# Designing a minibinder against RimM

The target is ribosome maturation factor RimM from Bacteroidales.

Target sequence: MIEEKELVEIGKFGKPHGIHGEINVYLDDDVITDRIEKFIVNIDGIYVPFFIESIRPKRIDSVIVAIDGINNEQQAAALTNHEIYALVSDEVKEMPDEDGMYASDLIGFTIVHANGQPVGVITGIEDSTENALFIVGLPGGESTYIPIADDLIDEIDTDRKYIVMTLPEGLLDL

Starting binder sequence: PFPEYVKLYLKARNQALSAKELRELVKQFYAALKKDGKVSPEIEAEYKRFKILIFSPGGKRRIMRRMMKLALQ

Predicted complex (target, then binder):
Amino acid sequence: MIEEKELVEIGKFGKPHGIHGEINVYLDDDVITDRIEKFIVNIDGIYVPFFIESIRPKRIDSVIVAIDGINNEQQAAALTNHEIYALVSDEVKEMPDEDGMYASDLIGFTIVHANGQPVGVITGIEDSTENALFIVGLPGGESTYIPIADDLIDEIDTDRKYIVMTLPEGLLDL
Amino acid sequence: PFPEYVKLYLKARNQALSAKELRELVKQFYAALKKDGKVSPEIEAEYKRFKILIFSPGGKRRIMRRMMKLALQ
């Protein structure tokens, strides 16, 4: 028994595609189609699962879907304009991340190497090149550039205003 | 047959990608827009936001989606 609180809307059926039961489907922008195994549809007050045989892209915002048991145009037409749901637990939508953190929000933070050694303080951002860089003030008064890359950042502590990074050995020879 | 930037957009929309794969895909998408003469000042601004966005796969997807919408105008 599927209850409405377990569901999230993911799109809407369009018109049939061809004569063999395929149907156009318009999916919300935040749906990841590789995660979808079934559509859930309210049929006369009852949430019914429809299991997907295949999905292929048609347009930027639409796909063509073959559904198990939907084998002709008339069967597909019965679904037209119905809203499409998925179980929340199937995680078919991209998660709304927490508000993204921009590197400019980290100005004033202390960079600490993953080995525990302090590196310096972020004083600015250099983003005029293809790869954006932290501008980092060093204890001696010099500055250096450190790449802004997700895979180099291990931890951000906004309360204590520090960022832990794993930096390549050659990067800090300055 | 789709232009390369459309293929890259559809890949990002349709596939579950790692954070690293998604970052590289957005870079490729922007390069493909540039090659096809589709980069407006508004798209450039979105790409600058992407370059300094940290840890937000959903945010990266939203920026890519915004760039695509602008490219289709």

Every structure and outcome here comes from comparing computed models, and nothing has been measured.

## 1. N14A+S56A

Q: Is N14A+S56A predicted to be favourable or unfavourable for binding?

A: Favourable, and this variant becomes the reference. Binder Ala14, in helix 1, gives up hydrogen bonds to target Thr33 but keeps its backbone bond with Asp34, while binder Arg13 picks up a backbone bond with Thr33. In the binder's loop, Ala56 still rests against target Asp97 without serine's hydrogen bond. Both polar side chains seem dispensable.

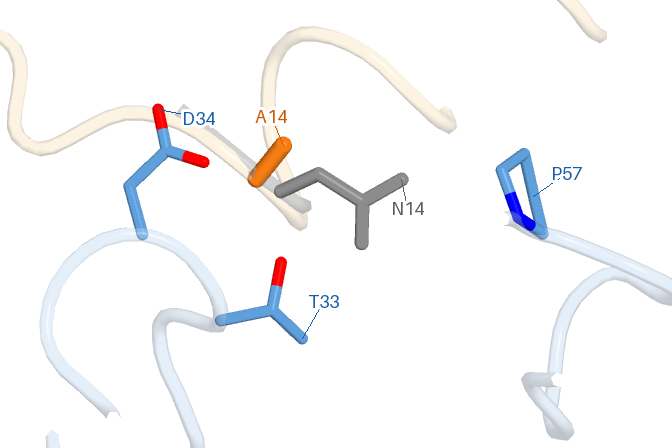
N14A near target Thr33 and Asp34, with the old side chain gray, the new one orange and target residues blue. These views use one predicted model apiece and draw its polar contacts as dashes; the text follows the consensus of the predictions, so the two can differ.

## 2. K20H+R23M

Q: If we make K20H+R23M, do we lose predicted affinity?

A: Yes, it falls sharply, and no reliable complex emerges. In the reference, binder Lys20 forms a salt bridge with target Asp151, while Arg23, also in helix 2, grazes target Asn131 and Ile148. Removing two positive charges beside an acidic patch may be the cause.

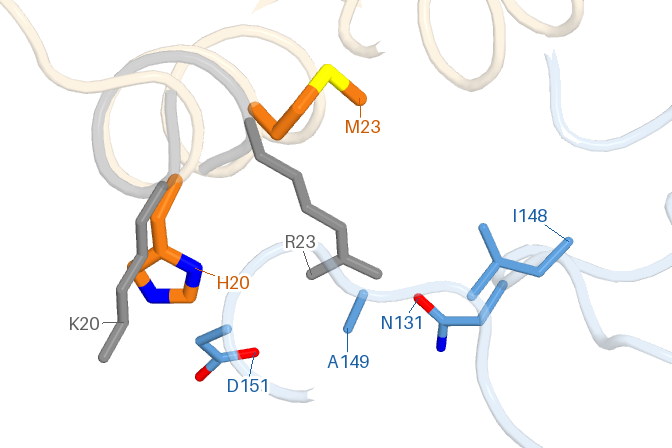
K20H+R23M laid onto the reference pose, near target Asn131, Ile148, Ala149 and Asp151.

## 3. L10F+K48R

Q: What's the likely effect of L10F+K48R?

A: Likely no real change, so the reference stays. In binder helix 1, Phe10 keeps leucine's contact with target Pro57 and also reaches Arg59. In helix 3, Arg48 forms a salt bridge with target Asp127, where lysine had no stable partner. Binder Arg61, however, loses touch with target Ile32. New contacts need not add up to a better design.

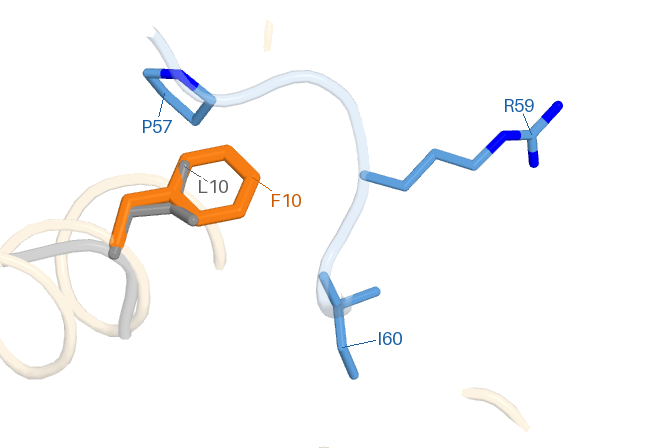
L10F beside target Pro57, Arg59 and Ile60.

## 4. I52V+L53N+R65K

Q: Is I52V+L53N+R65K expected to help or hurt binding?

A: It hurts badly, leaving no credible binding pose. Binder Ile52 and Leu53 normally lie against target Tyr102, and Arg65 in helix 4 engages target Asp29 and Glu94. Valine and asparagine offer the aromatic ring less nonpolar surface, and lysine has fewer hydrogen-bond donors than arginine. Any of these could contribute.

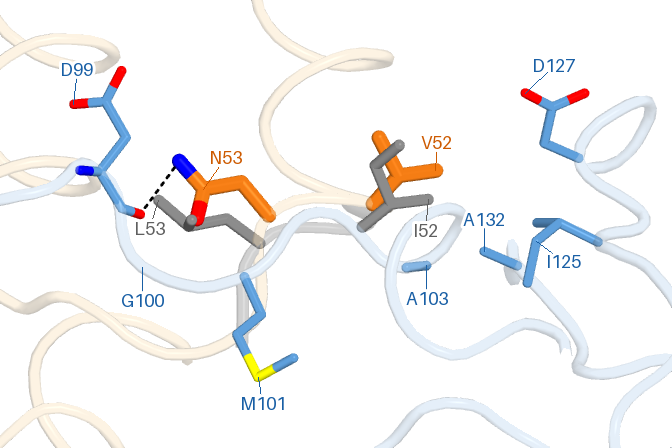
I52V+L53N near target Gly100, Met101 and Ala103.

## 5. K27Q+G59Y

Q: Does K27Q+G59Y cost us affinity in the model?

A: Yes, predicted affinity falls. Binder Gln27, in helix 2, keeps lysine's hydrogen bond to target Asn131, and Tyr59, in helix 4, keeps glycine's backbone bond to target Asp97. New salt bridges even appear elsewhere, so the contacts don't explain the loss.

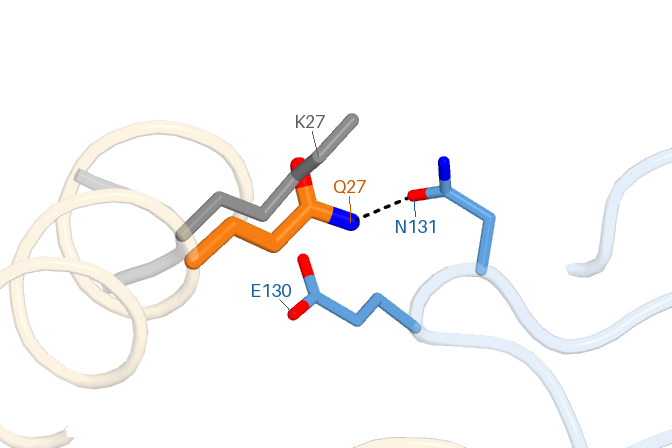
K27Q beside target Glu130 and Asn131.

## 6. R13N+K51I

Q: What should we expect from R13N+K51I?

A: A large predicted loss, with no dependable pose. In the reference, binder Arg13 hydrogen-bonds to the backbone of target Asp28 and Ile60, and binder Lys51 does the same at target Asp127 and Thr129. Asparagine is probably too short to stand in for arginine, and isoleucine's side chain cannot donate a hydrogen bond.

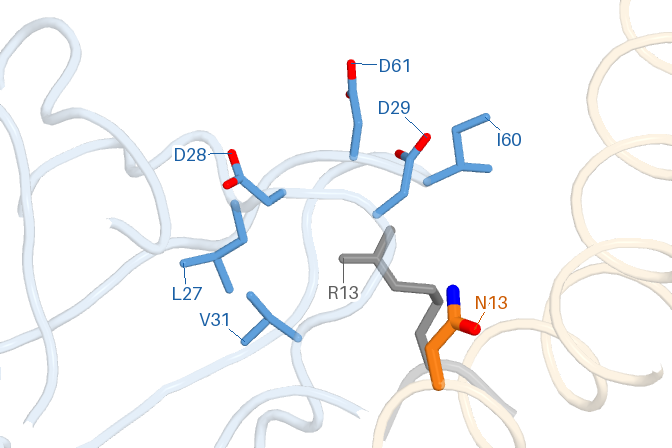
R13N near target Leu27, Asp28, Asp29 and Ile60.

## 7. A56R+R61N+I63L

Q: Is A56R+R61N+I63L favourable or unfavourable for modelled binding?

A: Strongly unfavourable, and the binder finds no convincing placement. Binder Ala56 sits against target Asp97, Arg61 lies on target Ile32 and Glu94, and Ile63 only brushes target Tyr102. Arginine may crowd the loop at 56, while asparagine at 61 sacrifices reach and charge.

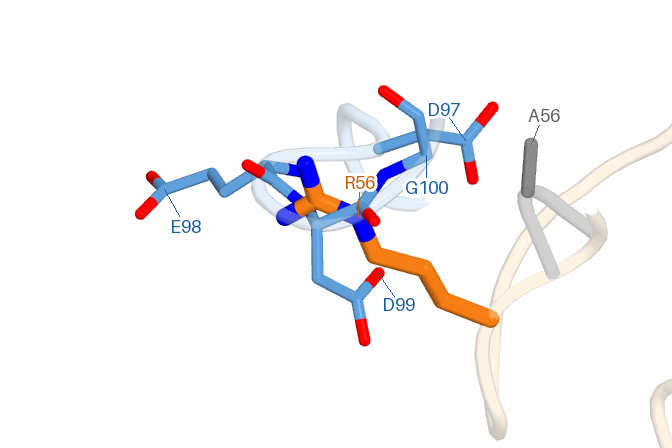
A56R laid onto the reference pose, near target Asp97, Glu98, Asp99 and Gly100.

## 8. L10F+M68I

Q: If we make L10F+M68I, does computed affinity drop?

A: No, it rises, and this is the new reference. Binder Phe10 again spans target Pro57 and Arg59. In helix 4, Ile68 takes over methionine's contact with target Ile60, and binder Arg65 gains a salt bridge with target Asp29. L10F looked neutral alongside K48R, so its partner seems to matter, though neither substitution is tested alone.

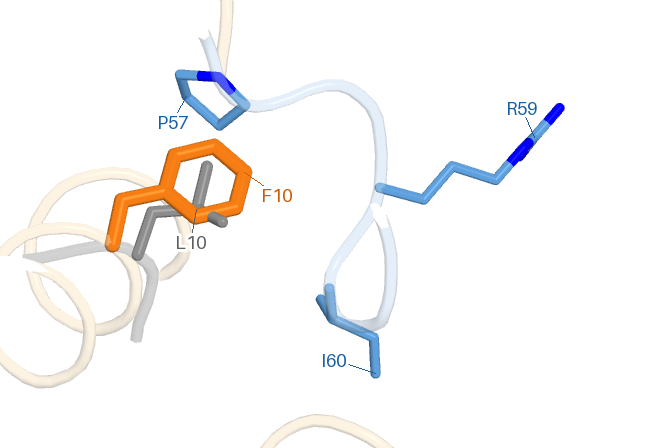
L10F next to target Pro57, Arg59 and Ile60.

## 9. I54V+K69E

Q: What's the likely effect of I54V+K69E?

A: A predicted loss in binding. Ile54, in the binder's loop, fits against target Ala103, Ile148 and Ile153. Valine keeps Ile153 and touches Met101 but lets go of the other two, suggesting it underfills this hydrophobic site. Binder Glu69, like the lysine before it, hardly meets target Ile60, though it brings negative charge toward an acidic protein.

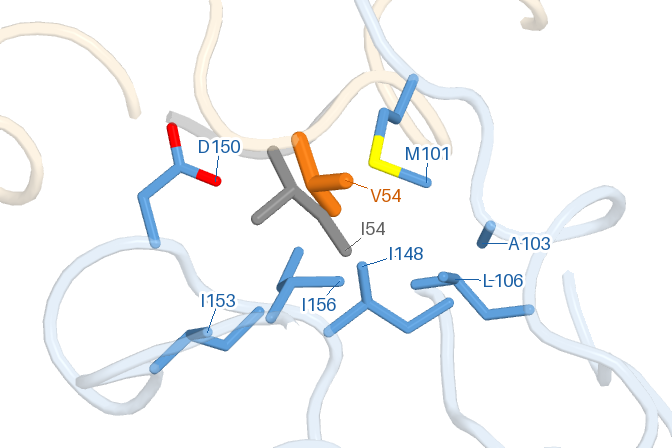
I54V among target Met101, Ala103, Ile148 and Ile153.

## 10. G58R+R61Y

Q: Do the predictions make G58R+R61Y favourable or unfavourable?

A: Very unfavourable, with no trustworthy complex. Near the start of helix 4, the backbone of binder Gly58 hydrogen-bonds to target Glu94 and Asp97, and Arg61 forms a salt bridge with Glu94. A bulky side chain at 58 may block that close approach, and tyrosine cannot replace the charge at 61.

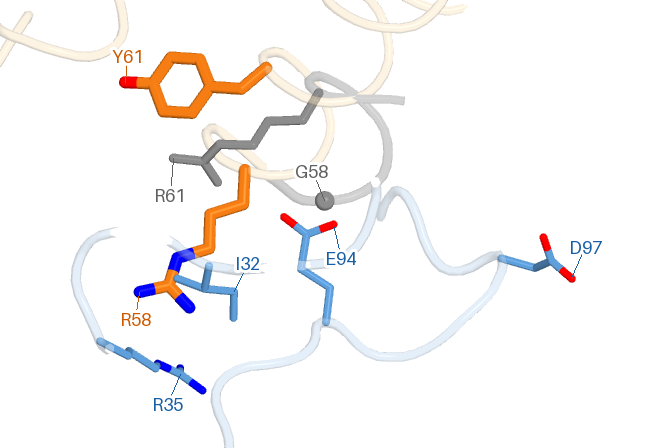
G58R+R61Y near target Ile32, Arg35, Glu94 and Asp97.

## 11. A16I+L53F

Q: If we make A16I+L53F, do we lose predicted affinity?

A: Yes, despite broader packing. Binder loop residue Ile16 settles onto target Ile32 and Arg35, which alanine only skimmed, and binder Phe53 adds target Gly100 and Met101 to leucine's Tyr102 contact. But binder Arg13, Lys20 and Arg23 each lose a polar interaction while others form, so the extra bulk may be shifting the fit.

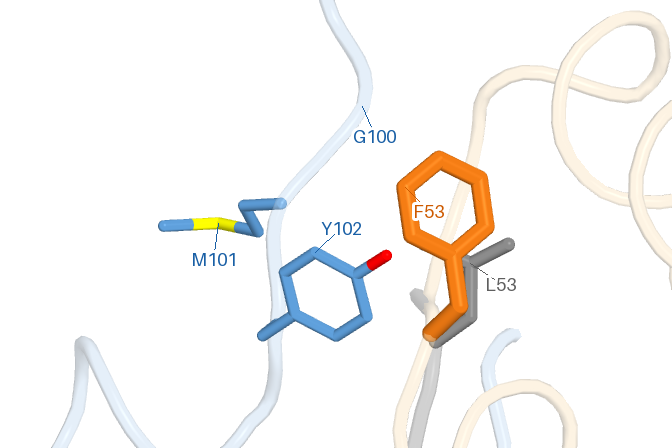
L53F beside target Gly100, Met101 and Tyr102.

## 12. Q15M+R61Y+R62I

Q: What is Q15M+R61Y+R62I likely to do?

A: It is expected to cause a steep loss in binding. Binder Tyr61 still touches target Glu94, but without a salt bridge. Binder Ile62 trades arginine's salt bridge with target Asp97 for contact with Asp30, and Met15 loses glutamine's faint contact with target Ile32 and Asp34. Stripping charge from helix 4 is a plausible cause, and it fits the poor showing of every variant that replaces Arg61.

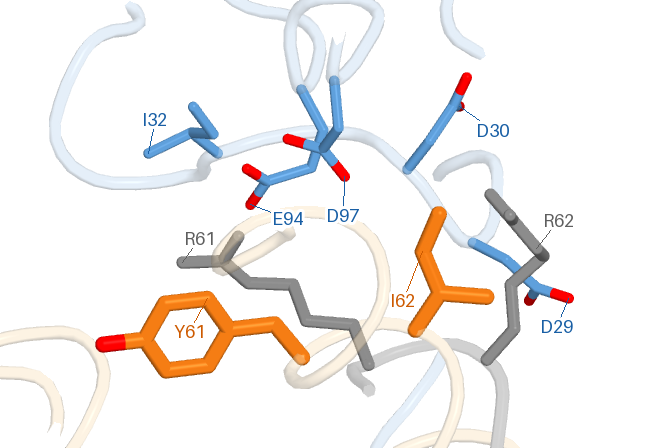
R62I+R61Y near target Asp30, Glu94 and Asp97.

## 13. V26G+K48R+K60R

Q: Is V26G+K48R+K60R predicted to be favourable or unfavourable?

A: Strongly favourable, and it becomes the reference. Binder Arg48 lies along target Asp127 and Ser128 and forms a salt bridge with Asp127, which lysine scarcely reached. Binder Arg60 keeps lysine's salt bridge with target Asp150, and position 26 has no lasting target contact before or after. Arginine's broad charged group suits carboxylates, but K48R brought no gain alongside L10F earlier, so the credit goes to the combination.

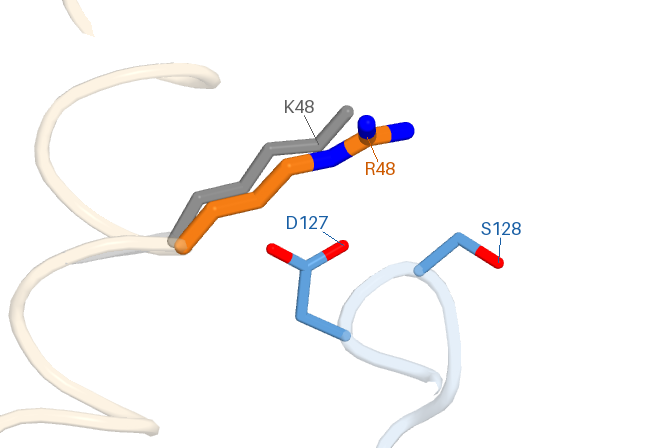
K48R beside target Asp127 and Ser128.

## 14. R13K+R60I

Q: Do we give up modelled affinity with R13K+R60I?

A: Yes, a great deal. Binder Ile60 loses the salt bridge with target Asp150 and finds no replacement. Binder Lys13 keeps arginine's bond to the backbone of target Asp28 and adds others at Asp29 and Val31, but no longer packs against Asp29. The missing salt bridge is an obvious suspect, although both variants replacing Arg13 fare badly.

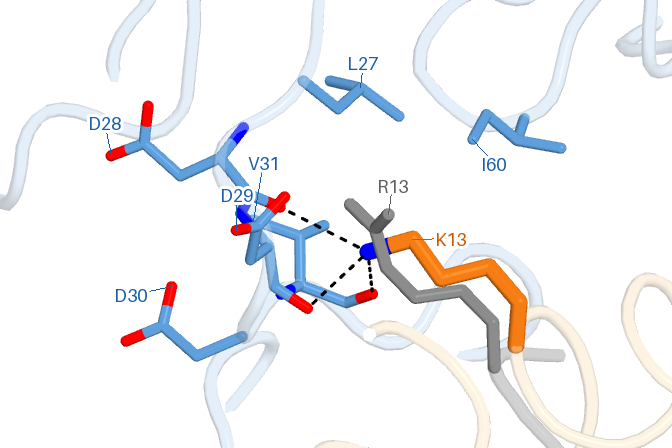
R13K near target Asp28, Asp29 and Val31.

## 15. F10L+L53R

Q: What's the likely effect of F10L+L53R?

A: Binding is predicted to weaken. Binder Leu10 touches only target Pro57, where phenylalanine also covered Arg59 and Ile60. Binder Arg53 stays on target Tyr102 and adds a hydrogen bond to the Met101 backbone. Reduced packing at 10 could explain the result, but every variant replacing Leu53 has also lost ground.

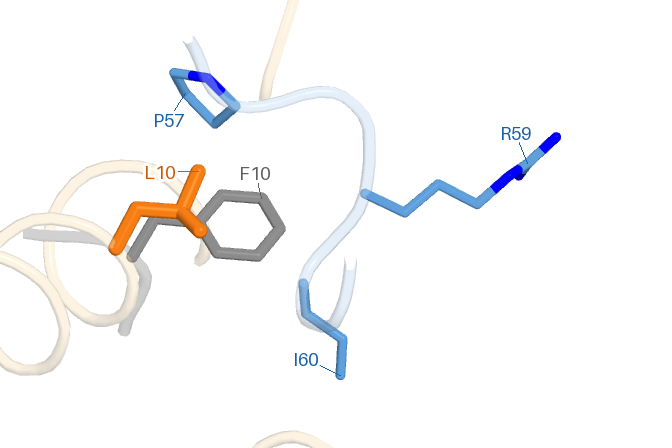
F10L beside target Pro57, Arg59 and Ile60.

## 16. R23V+I54L

Q: Is R23V+I54L expected to be favourable or unfavourable?

A: Neither; it looks neutral, and the reference stays. Binder Val23 gives up arginine's salt bridges with target Asp150 and Asp151. Binder Leu54 keeps the backbone bond with target Met101 and, though no longer packed against it, now reaches Ala103, Ile148 and Ile153. The changes may offset each other, or both may simply be tolerated.

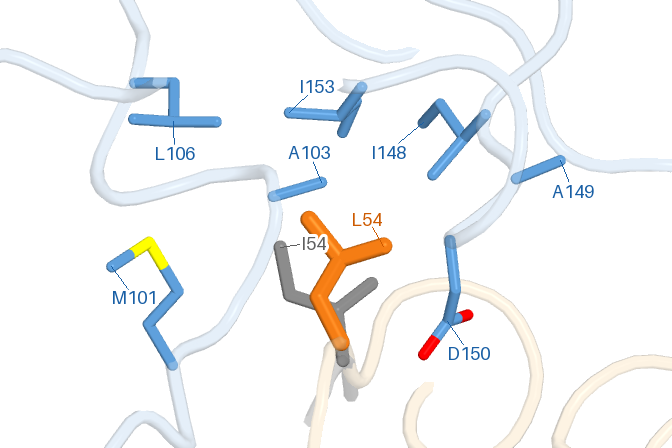
I54L among target Met101, Ala103, Ile148 and Ile153.

## What the predictions favour for RimM

The best design is variant 13, carrying L10F+N14A+V26G+K48R+S56A+K60R+M68I. It is predicted to bind far better than the starting design, with a confidently modelled interface.

Final sequence: PFPEYVKLYFKARAQALSAKELRELGKQFYAALKKDGKVSPEIEAEYRRFKILIFAPGGRRRIMRRMIKLALQ

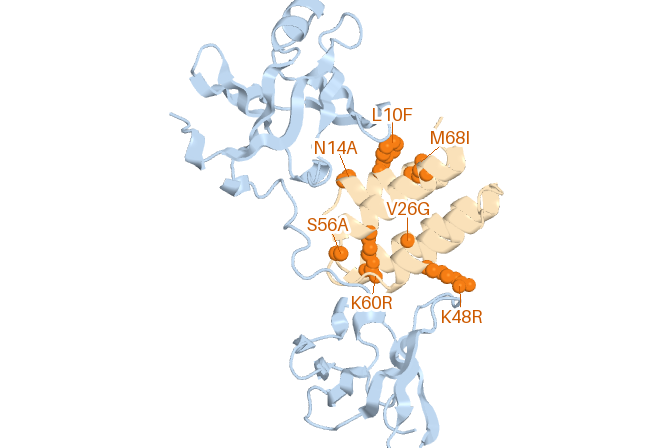
The final complex, with the target pale blue, the binder pale orange and side chains that differ from the start as orange spheres.

Because substitutions come in groups, each positional preference is an inference. Above all, the predictions favour positive charge facing RimM's acidic residues: binder Arg48 at target Asp127, Arg60 at Asp150, Arg61 at Glu94, and Arg62 and Arg65 around Asp97 and Asp29. Binder Arg13 and Lys51 supply long hydrogen-bond donors to the target backbone.

They also favour a hydrophobic stretch at binder positions 52 to 55, bonded backbone to backbone with target Gly100, Met101 and Ala103. Binder Ile52 and Leu53 cover target Tyr102, position 54 accepts isoleucine or leucine, and Phe55 meets target Ile153 and Ile156. At a second patch, binder Phe10 covers target Pro57, Arg59 and Ile60, with binder Ile68 joining it on Ile60. Small residues suit binder positions 14, 56, 58 and 59, where the binder runs close to the target.

The models argue against removing charge from helix 4, replacing Arg13 or Leu53, shrinking position 54 to valine, and adding bulk at 56, 58 or 59.